Biochemist: The target is a toxin-antitoxin system antitoxin component family protein from Ectothiorhodospiraceae.

Target sequence: MKMESQSELGAELAYYLGDLESRELVALQWGDWAALHRLTEQGVAARHAARMRSRVSASVFDRCVMPRTTLQSKAPSARLSTLQSERAVRVAHIYALATRAFGDRDRGSAWLQRANAALDGNAPSDLLTNEAGARCIEQLLGRLEHGVAA

Starting nanobody, numbered sequentially along the chain: QVQLVESGGGLVQAGDSLRLACAASGITSDDYWMGWFRQAPGKEREYIARIALSNGRAYYADSVKGRYTISRDNAKNTAYLQMNSLKPEDTANYYCAAIDLYRLPLSESDFEYWGQGTQVTVSS

In silico complex, binder last:
Amino acid sequence: MKMESQSELGAELAYYLGDLESRELVALQWGDWAALHRLTEQGVAARHAARMRSRVSASVFDRCVMPRTTLQSKAPSARLSTLQSERAVRVAHIYALATRAFGDRDRGSAWLQRANAALDGNAPSDLLTNEAGARCIEQLLGRLEHGVAA
Amino acid sequence: QVQLVESGGGLVQAGDSLRLACAASGITSDDYWMGWFRQAPGKEREYIARIALSNGRAYYADSVKGRYTISRDNAKNTAYLQMNSLKPEDTANYYCAAIDLYRLPLSESDFEYWGQGTQVTVSS
């Protein structure tokens, strides 16, 4: 089973997305799809997005989730749109996966920002502007964790 | 001028344990994956495990989970492979390898540096 790996992922998601209700934290930790769906429909609070922006690269957040000026115009309790919330969760998920794969946040973040030959010289973070790019990065991180082919 | 030297191989009985070491020299940072591979006679080289020297994050091939443990001594730039409950089918030449931490070790050909190998023979 993936219990330890899933627990690590949940803790990192909470680190990036902030103090959520206990049920939301458990949902993030264990991949409860119904609760995650409700979170993005309800909307991530702007204070959690601001926390995330301070914890990922600001340029990645601004390109992939929402512009800085848009975030700054919101009261902390204001809810992001469904689309902005999905983007925030997506970026947080990739950062959490990278932290898990490399064993610490600094090395995970560094890998996400370095040019990579497997991506035609792009940094992984350059691909986080859409779902297809995020899935590509997820697949690379999964390969990093699961083995070395002959 | 990175060099990897394996040690600790030898002849043991089935059920025994053995610890291999791989000492790295010529490196200037601990941002490396260090890994172990083995090659039984007439077979392709097989991935076993790898560890990040910097923080000890480790991964294992399914074939050795539960029996082998990889560890490191960061101060000595050395990776260790503890092999328990050895079986005759573990008989192989065991190789240490290394790659820059931020490269993708997706296949054995991605590893940049290799040791000469150390033989492990498990008799029944």
């Amino acid at each position: 089973m993936k219990m330890e790996s899933q627990s690590e992922l949940g803790a990192e998601l909470a680190y990036y997305l902030g103090d959520l209700e206990s049920r939301e934290l458990v949902a993030l930790q264990w991949g409860d799809w119904a609760a995650l769906h409700r979170l993005t429909e309800q909307g991530v609070a702007a204070r959690h997005a601001a926390r995330m922006r301070s914890r990922v690269s600001a340029s990645v957040f601004d390109r992939c989730v929402m512009p800085r000026t848009t975030l700054q115009s919101k009261a902390p309790s204001a809810r992001l749109s469904t689309l902005q919330s999905e983007r925030a969760v997506r970026v947080a998920h990739i950062y959490a996966l990278a932290t898990r794969a490399f064993g610490d946040r600094d090395r995970g973040s560094a890998w996400l920002q370095r040019a990579n030959a497997a991506l035609d010289g792009n940094a992984p973070s350059d691909l986080l502007t859409n779902e297809a790019g995020a899935r590509c990065i997820e697949q690379l991180l999964g390969r990093l964790e699961h083995g070395v082919a002959a | 001028q990175v060099q990897l030297v394996e040690s600790g191989g030898g002849l043991v009985q089935a059920g025994d344990s053995l610890r291999l070491a791989c000492a790295a020299s010529g490196i200037t940072s601990d941002d490396y994956w260090m890994g172990w591979f083995r090659q039984a006679p007439g077979k392709e080289r097989e991935y076993i495990a790898r560890i990040a020297l910097s923080n000890g994050r480790a991964y294992y091939a399914d074939s050795v989970k539960g029996r082998y443990t990889i560890s490191r001594d960061n101060a000595k730039n050395t990776a260790y492979l503890q092999m328990n409950s050895l079986k005759p089918e573990d008989t192989a030449n065991y190789y240490c390898a290394a790659i820059d931490l931020y490269r993708l070790p997706l296949s054995e050909s991605d590893f940049e540096y290799w040791g000469q190998g150390t033989q492990v023979t498990v008799s029944s």

Structural biologist: Every structure and binding effect we discuss is a computed prediction, not a measurement.

Biochemist: What does Asp30Gln do in the binder's CDR1?

Structural biologist: The modelled interaction gets stronger, making this variant the current lead. Asp30 only grazes target Arg107, and Gln30 has no stable contact. Binder Ser107 gains packing against target Ala149, but nothing at the edited site explains the improvement.

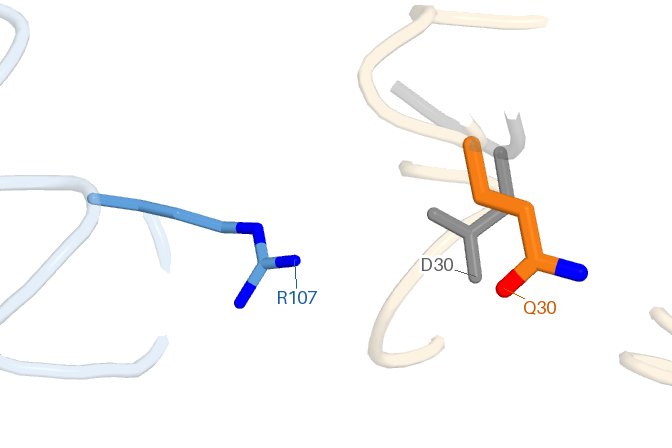
Asp30Gln beside target Arg107, with the old side chain gray, the new one orange and the target blue. Each close-up shows one of several predicted models, with close polar atoms joined by dashes; the description keeps to bonds found in a majority of the models.

Biochemist: What about Asp31Gln with Trp33Tyr, also in CDR1?

Structural biologist: That variant is predicted to bind far worse. In the current lead, Asp31 forms a salt bridge with target Arg107, and Trp33 rests against target Phe102 and Leu144. The edits remove a charge and shrink a ring, but the variant cannot be placed reliably, and either could be responsible.

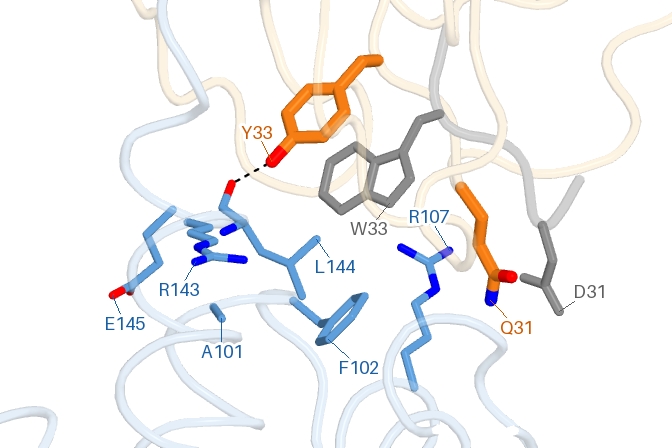
Asp31Gln and Trp33Tyr with target Phe102, Arg107 and Leu144.

Biochemist: And Ser107Gly in CDR3?

Structural biologist: The modelled interaction gets much weaker. Serine packs against target Ala149, which glycine merely brushes. Binder Glu108 loses its backbone hydrogen bond to that alanine, and binder Phe111 leaves target Val148, although binder Asp100 gains a salt bridge with target Arg114. Glycine may make the loop too flexible.

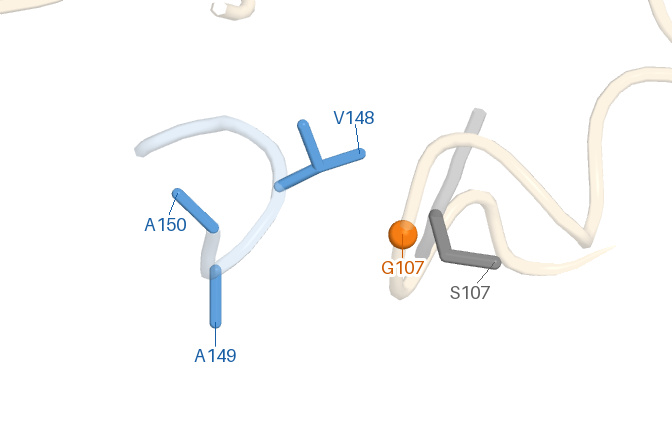
Ser107Gly with target Val148, Ala149 and Ala150.

Biochemist: How does Tyr102Phe in CDR3 fare?

Structural biologist: It is predicted to bind far worse. Both rings lie against target Arg107, Ala110, Trp111 and Arg114, so the contacts don't explain it. Tyrosine's hydroxyl may suit these partly polar surroundings.

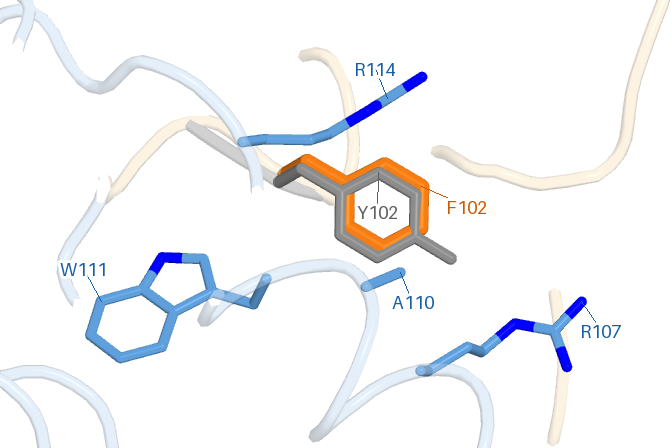
Tyr102Phe with target Arg107, Ala110, Trp111 and Arg114.

Biochemist: What happens with Trp33Tyr alone?

Structural biologist: The modelled interaction becomes far weaker, with no dependable binding geometry. This edit is therefore damaging by itself, perhaps because covering target Phe102 and Leu144 takes tryptophan's broad ring system.

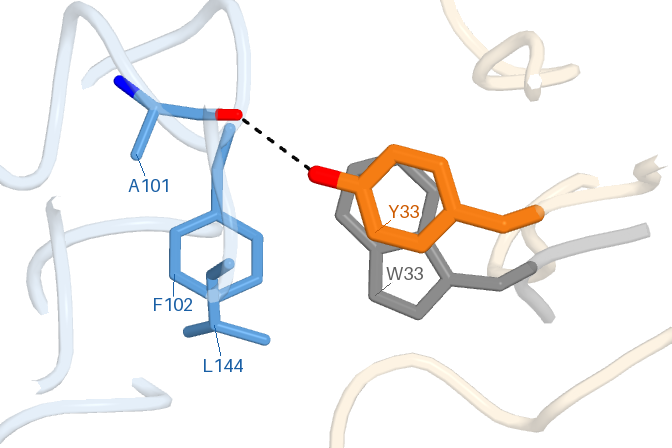
Trp33Tyr with target Ala101, Phe102 and Leu144.

Biochemist: And Arg50Leu with Ser54Asp in CDR2?

Structural biologist: Together they are predicted to bind worse. Arg50 hydrogen-bonds to the backbone of target Leu144, which leucine's side chain cannot do. Asp54 replaces serine's hydrogen bond to target Arg107 with a salt bridge. Other contacts shift too, with binder Arg57 losing its packing against target Phe102 and Gly103. The gains apparently fail to cover the losses.

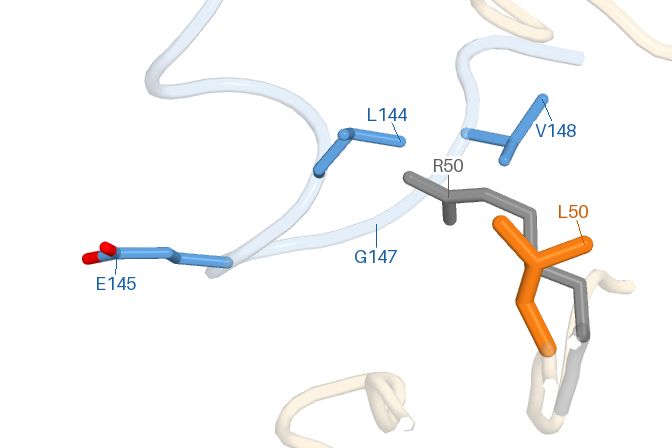
Arg50Leu with target Leu144, Glu145, Gly147 and Val148.

Biochemist: What comes of Ile99Val with Phe111Tyr in CDR3?

Structural biologist: A much weaker modelled interaction, with no trustworthy placement. Ile99 has no lasting target contact, while Phe111 sits against target Val148. A hydroxyl may be unwelcome there, or the smaller valine may support the loop less well.

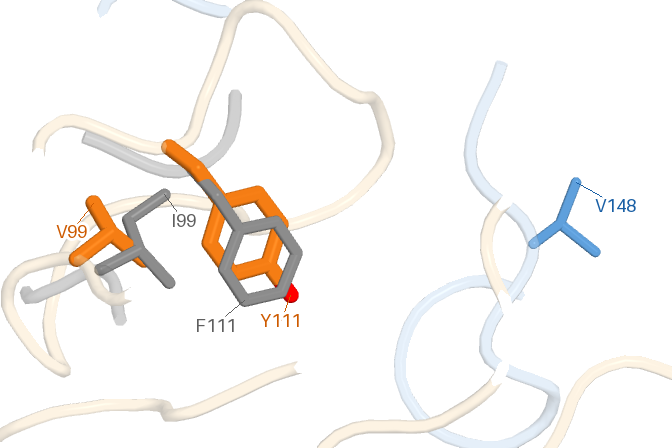
Ile99Val and Phe111Tyr with target Val148.

Biochemist: How about Ser54Lys with Asn55Met in CDR2?

Structural biologist: This variant is predicted to bind better and becomes the current lead. Asn55 hydrogen-bonds to target Asp104 and the backbone of target Phe102, whereas Met55 lies against target Asp104 and Arg107. Lys54 gives up serine's hydrogen bond and puts a positive charge near that same arginine. Methionine's packing may outweigh the repulsion, but neither edit is tested alone.

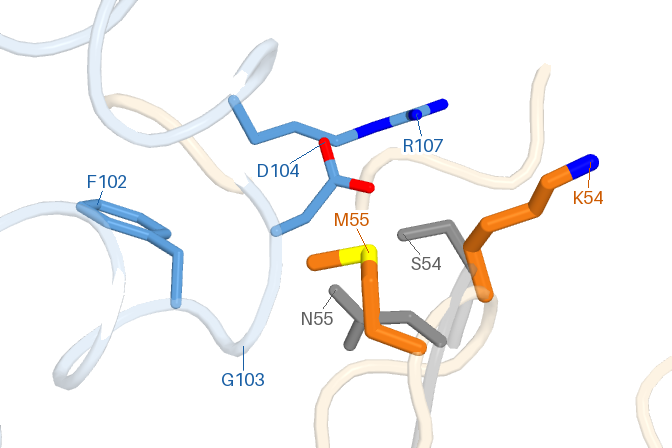
Ser54Lys and Asn55Met with target Phe102, Asp104 and Arg107.

Biochemist: What if Trp33Tyr accompanies the reversal Met55Asn?

Structural biologist: The modelled interaction gets far weaker, and the binder's position is uncertain. The edits replace the tryptophan against target Phe102 and Leu144 and the methionine against target Asp104 and Arg107. Given its earlier effect, Trp33Tyr could be explanation enough.

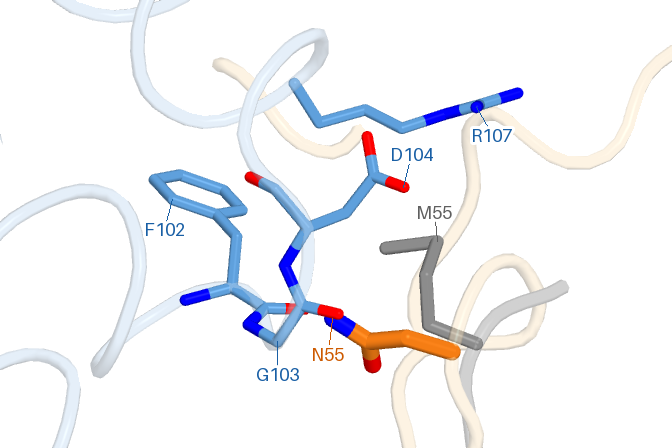
Met55Asn, overlaid on the earlier design's pose, with target Phe102, Asp104 and Arg107.

Biochemist: And Tyr102Lys with Pro105Leu in CDR3?

Structural biologist: The pair is predicted to bind much worse, without a reliable complex. Lysine removes the ring lying against target Trp111 and brings positive charge to a site flanked by target Arg107 and Arg114. Pro105 only skims target Val148, but its rigidity may shape the loop.

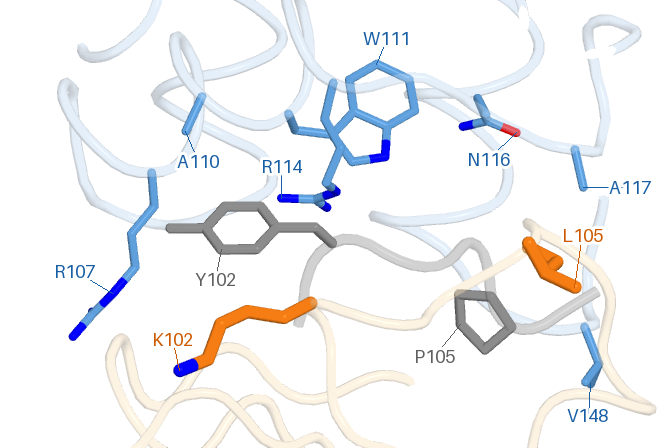
Tyr102Lys and Pro105Leu with target Arg107, Trp111, Arg114 and Val148.

Biochemist: What do Trp33Phe in CDR1 and Leu104Pro in CDR3 do?

Structural biologist: They make the modelled interaction far weaker and leave the new contacts uncertain. Phenylalanine offers less surface than tryptophan to target Phe102 and Leu144. Proline replaces a leucine touching target Leu140 and Leu144, and may distort the backbone.

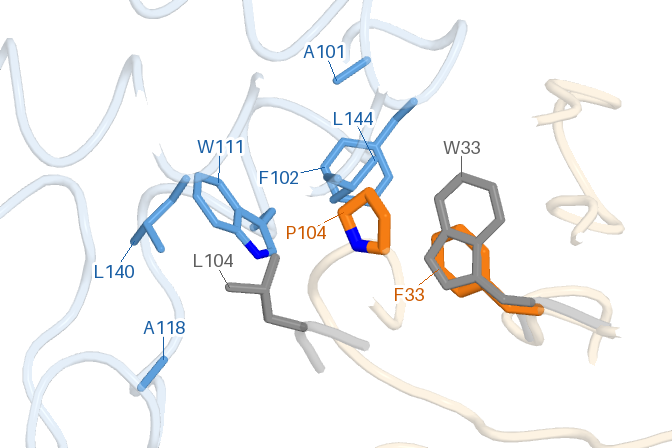
Trp33Phe and Leu104Pro, overlaid on the earlier design's pose, with target Phe102, Leu140 and Leu144.

Biochemist: And Leu104Val with Glu108Ser in CDR3?

Structural biologist: The modelled interaction gets stronger, so this is now the current lead. Val104 keeps leucine's contact with target Leu140 but not Leu144. Ser108 makes a backbone-to-backbone hydrogen bond with target Ala149, which Glu108 scarcely reaches in the preceding lead. Binder Met55 also gains packing against target Phe102, and binder Ser107 against target Ala149. The smaller side chains may jointly help the loop settle.

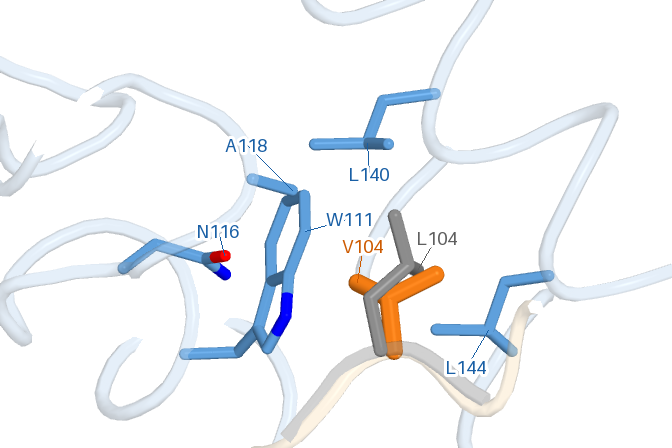
Leu104Val with target Trp111, Leu140 and Leu144.

Biochemist: How does Tyr102Trp with Pro105Ser fare in that loop?

Structural biologist: It is predicted to bind far worse, with no convincing placement. In the current lead, Tyr102 adds a backbone hydrogen bond to target Trp111 to its packing, and Pro105 rests on target Val148. Tryptophan may be too bulky, or serine too flexible.

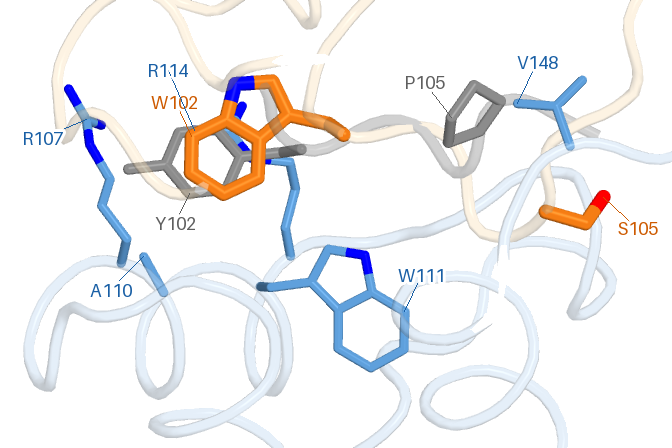
Tyr102Trp and Pro105Ser with target Arg107, Trp111, Arg114 and Val148.

Biochemist: What about Leu101Met with Leu106Met, also in CDR3?

Structural biologist: Here the modelled interaction gets weaker. Position 101 still meets target Phe102 and Arg107, while 106 still touches target Arg143 and keeps its backbone bond to target Ala149. Binder Met55 loses contact with target Phe102. With so little changed, one possibility is that flexible methionines cost more to hold in place.

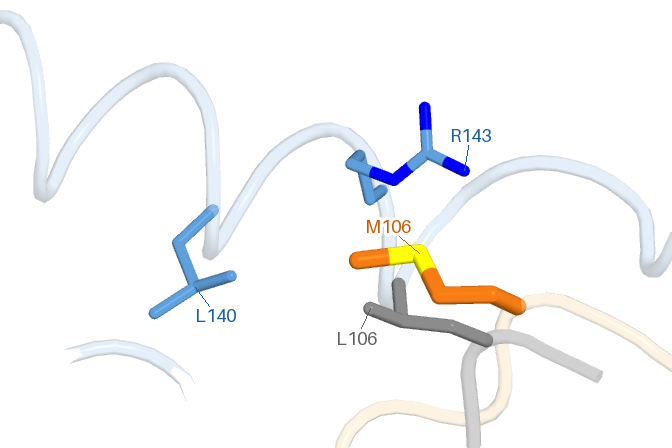
Leu106Met with target Leu140 and Arg143.

Biochemist: And Asp31Tyr in CDR1?

Structural biologist: That variant is predicted to bind much worse and cannot be positioned with confidence. Neutral, bulky tyrosine cannot reproduce aspartate's salt bridge with target Arg107, which probably explains the loss.

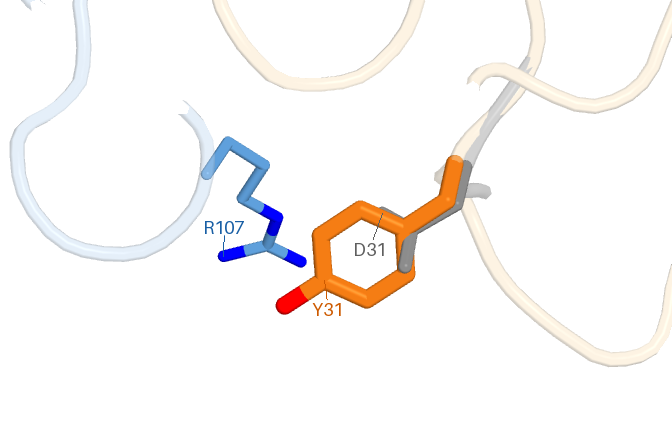
Asp31Tyr, overlaid on the earlier design's pose, with target Arg107.

Biochemist: Which design comes out best overall?

Structural biologist: The one carrying Asp30Gln, Ser54Lys, Asn55Met, Leu104Val and Glu108Ser. It is predicted to bind far better than the starting nanobody, with a confidently modelled interface.

Its sequence: QVQLVESGGGLVQAGDSLRLACAASGITSQDYWMGWFRQAPGKEREYIARIALKMGRAYYADSVKGRYTISRDNAKNTAYLQMNSLKPEDTANYYCAAIDLYRVPLSSSDFEYWGQGTQVTVSS

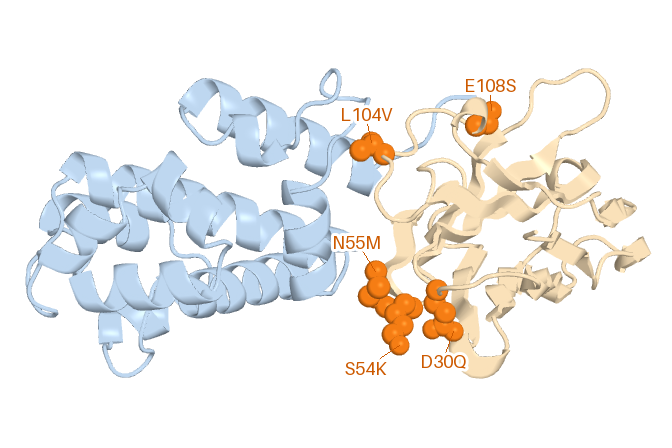
The final complex, with the target pale blue, the binder pale orange and side chains that differ from the start as orange spheres.

Biochemist: So what does this target want from a binder?

Structural biologist: Single edits give the clearest guidance. The predictions favor acidic Asp31 facing target Arg107, broad aromatic Trp33 over target Phe102 and Leu144, and Tyr102, hydroxyl included, against target Trp111 and its neighboring arginines. They also favor serine over glycine at binder position 107, where the flanking residues make backbone bonds to target Ala149.

Paired edits suggest more tentatively that the binder should keep Arg50 for hydrogen bonding, small Ser108, and nonpolar packing from Leu101, Val104, Pro105, Leu106, Phe111 and Met55, the last alongside Lys54. Binder Phe37, Tyr47, Arg57 and Tyr59 also contact the target, but no variant tests them. The predictions argue against shrinking the ring at binder position 33, removing the charge at 31, replacing the tyrosine at 102, or loosening CDR3 where it meets the target's tail.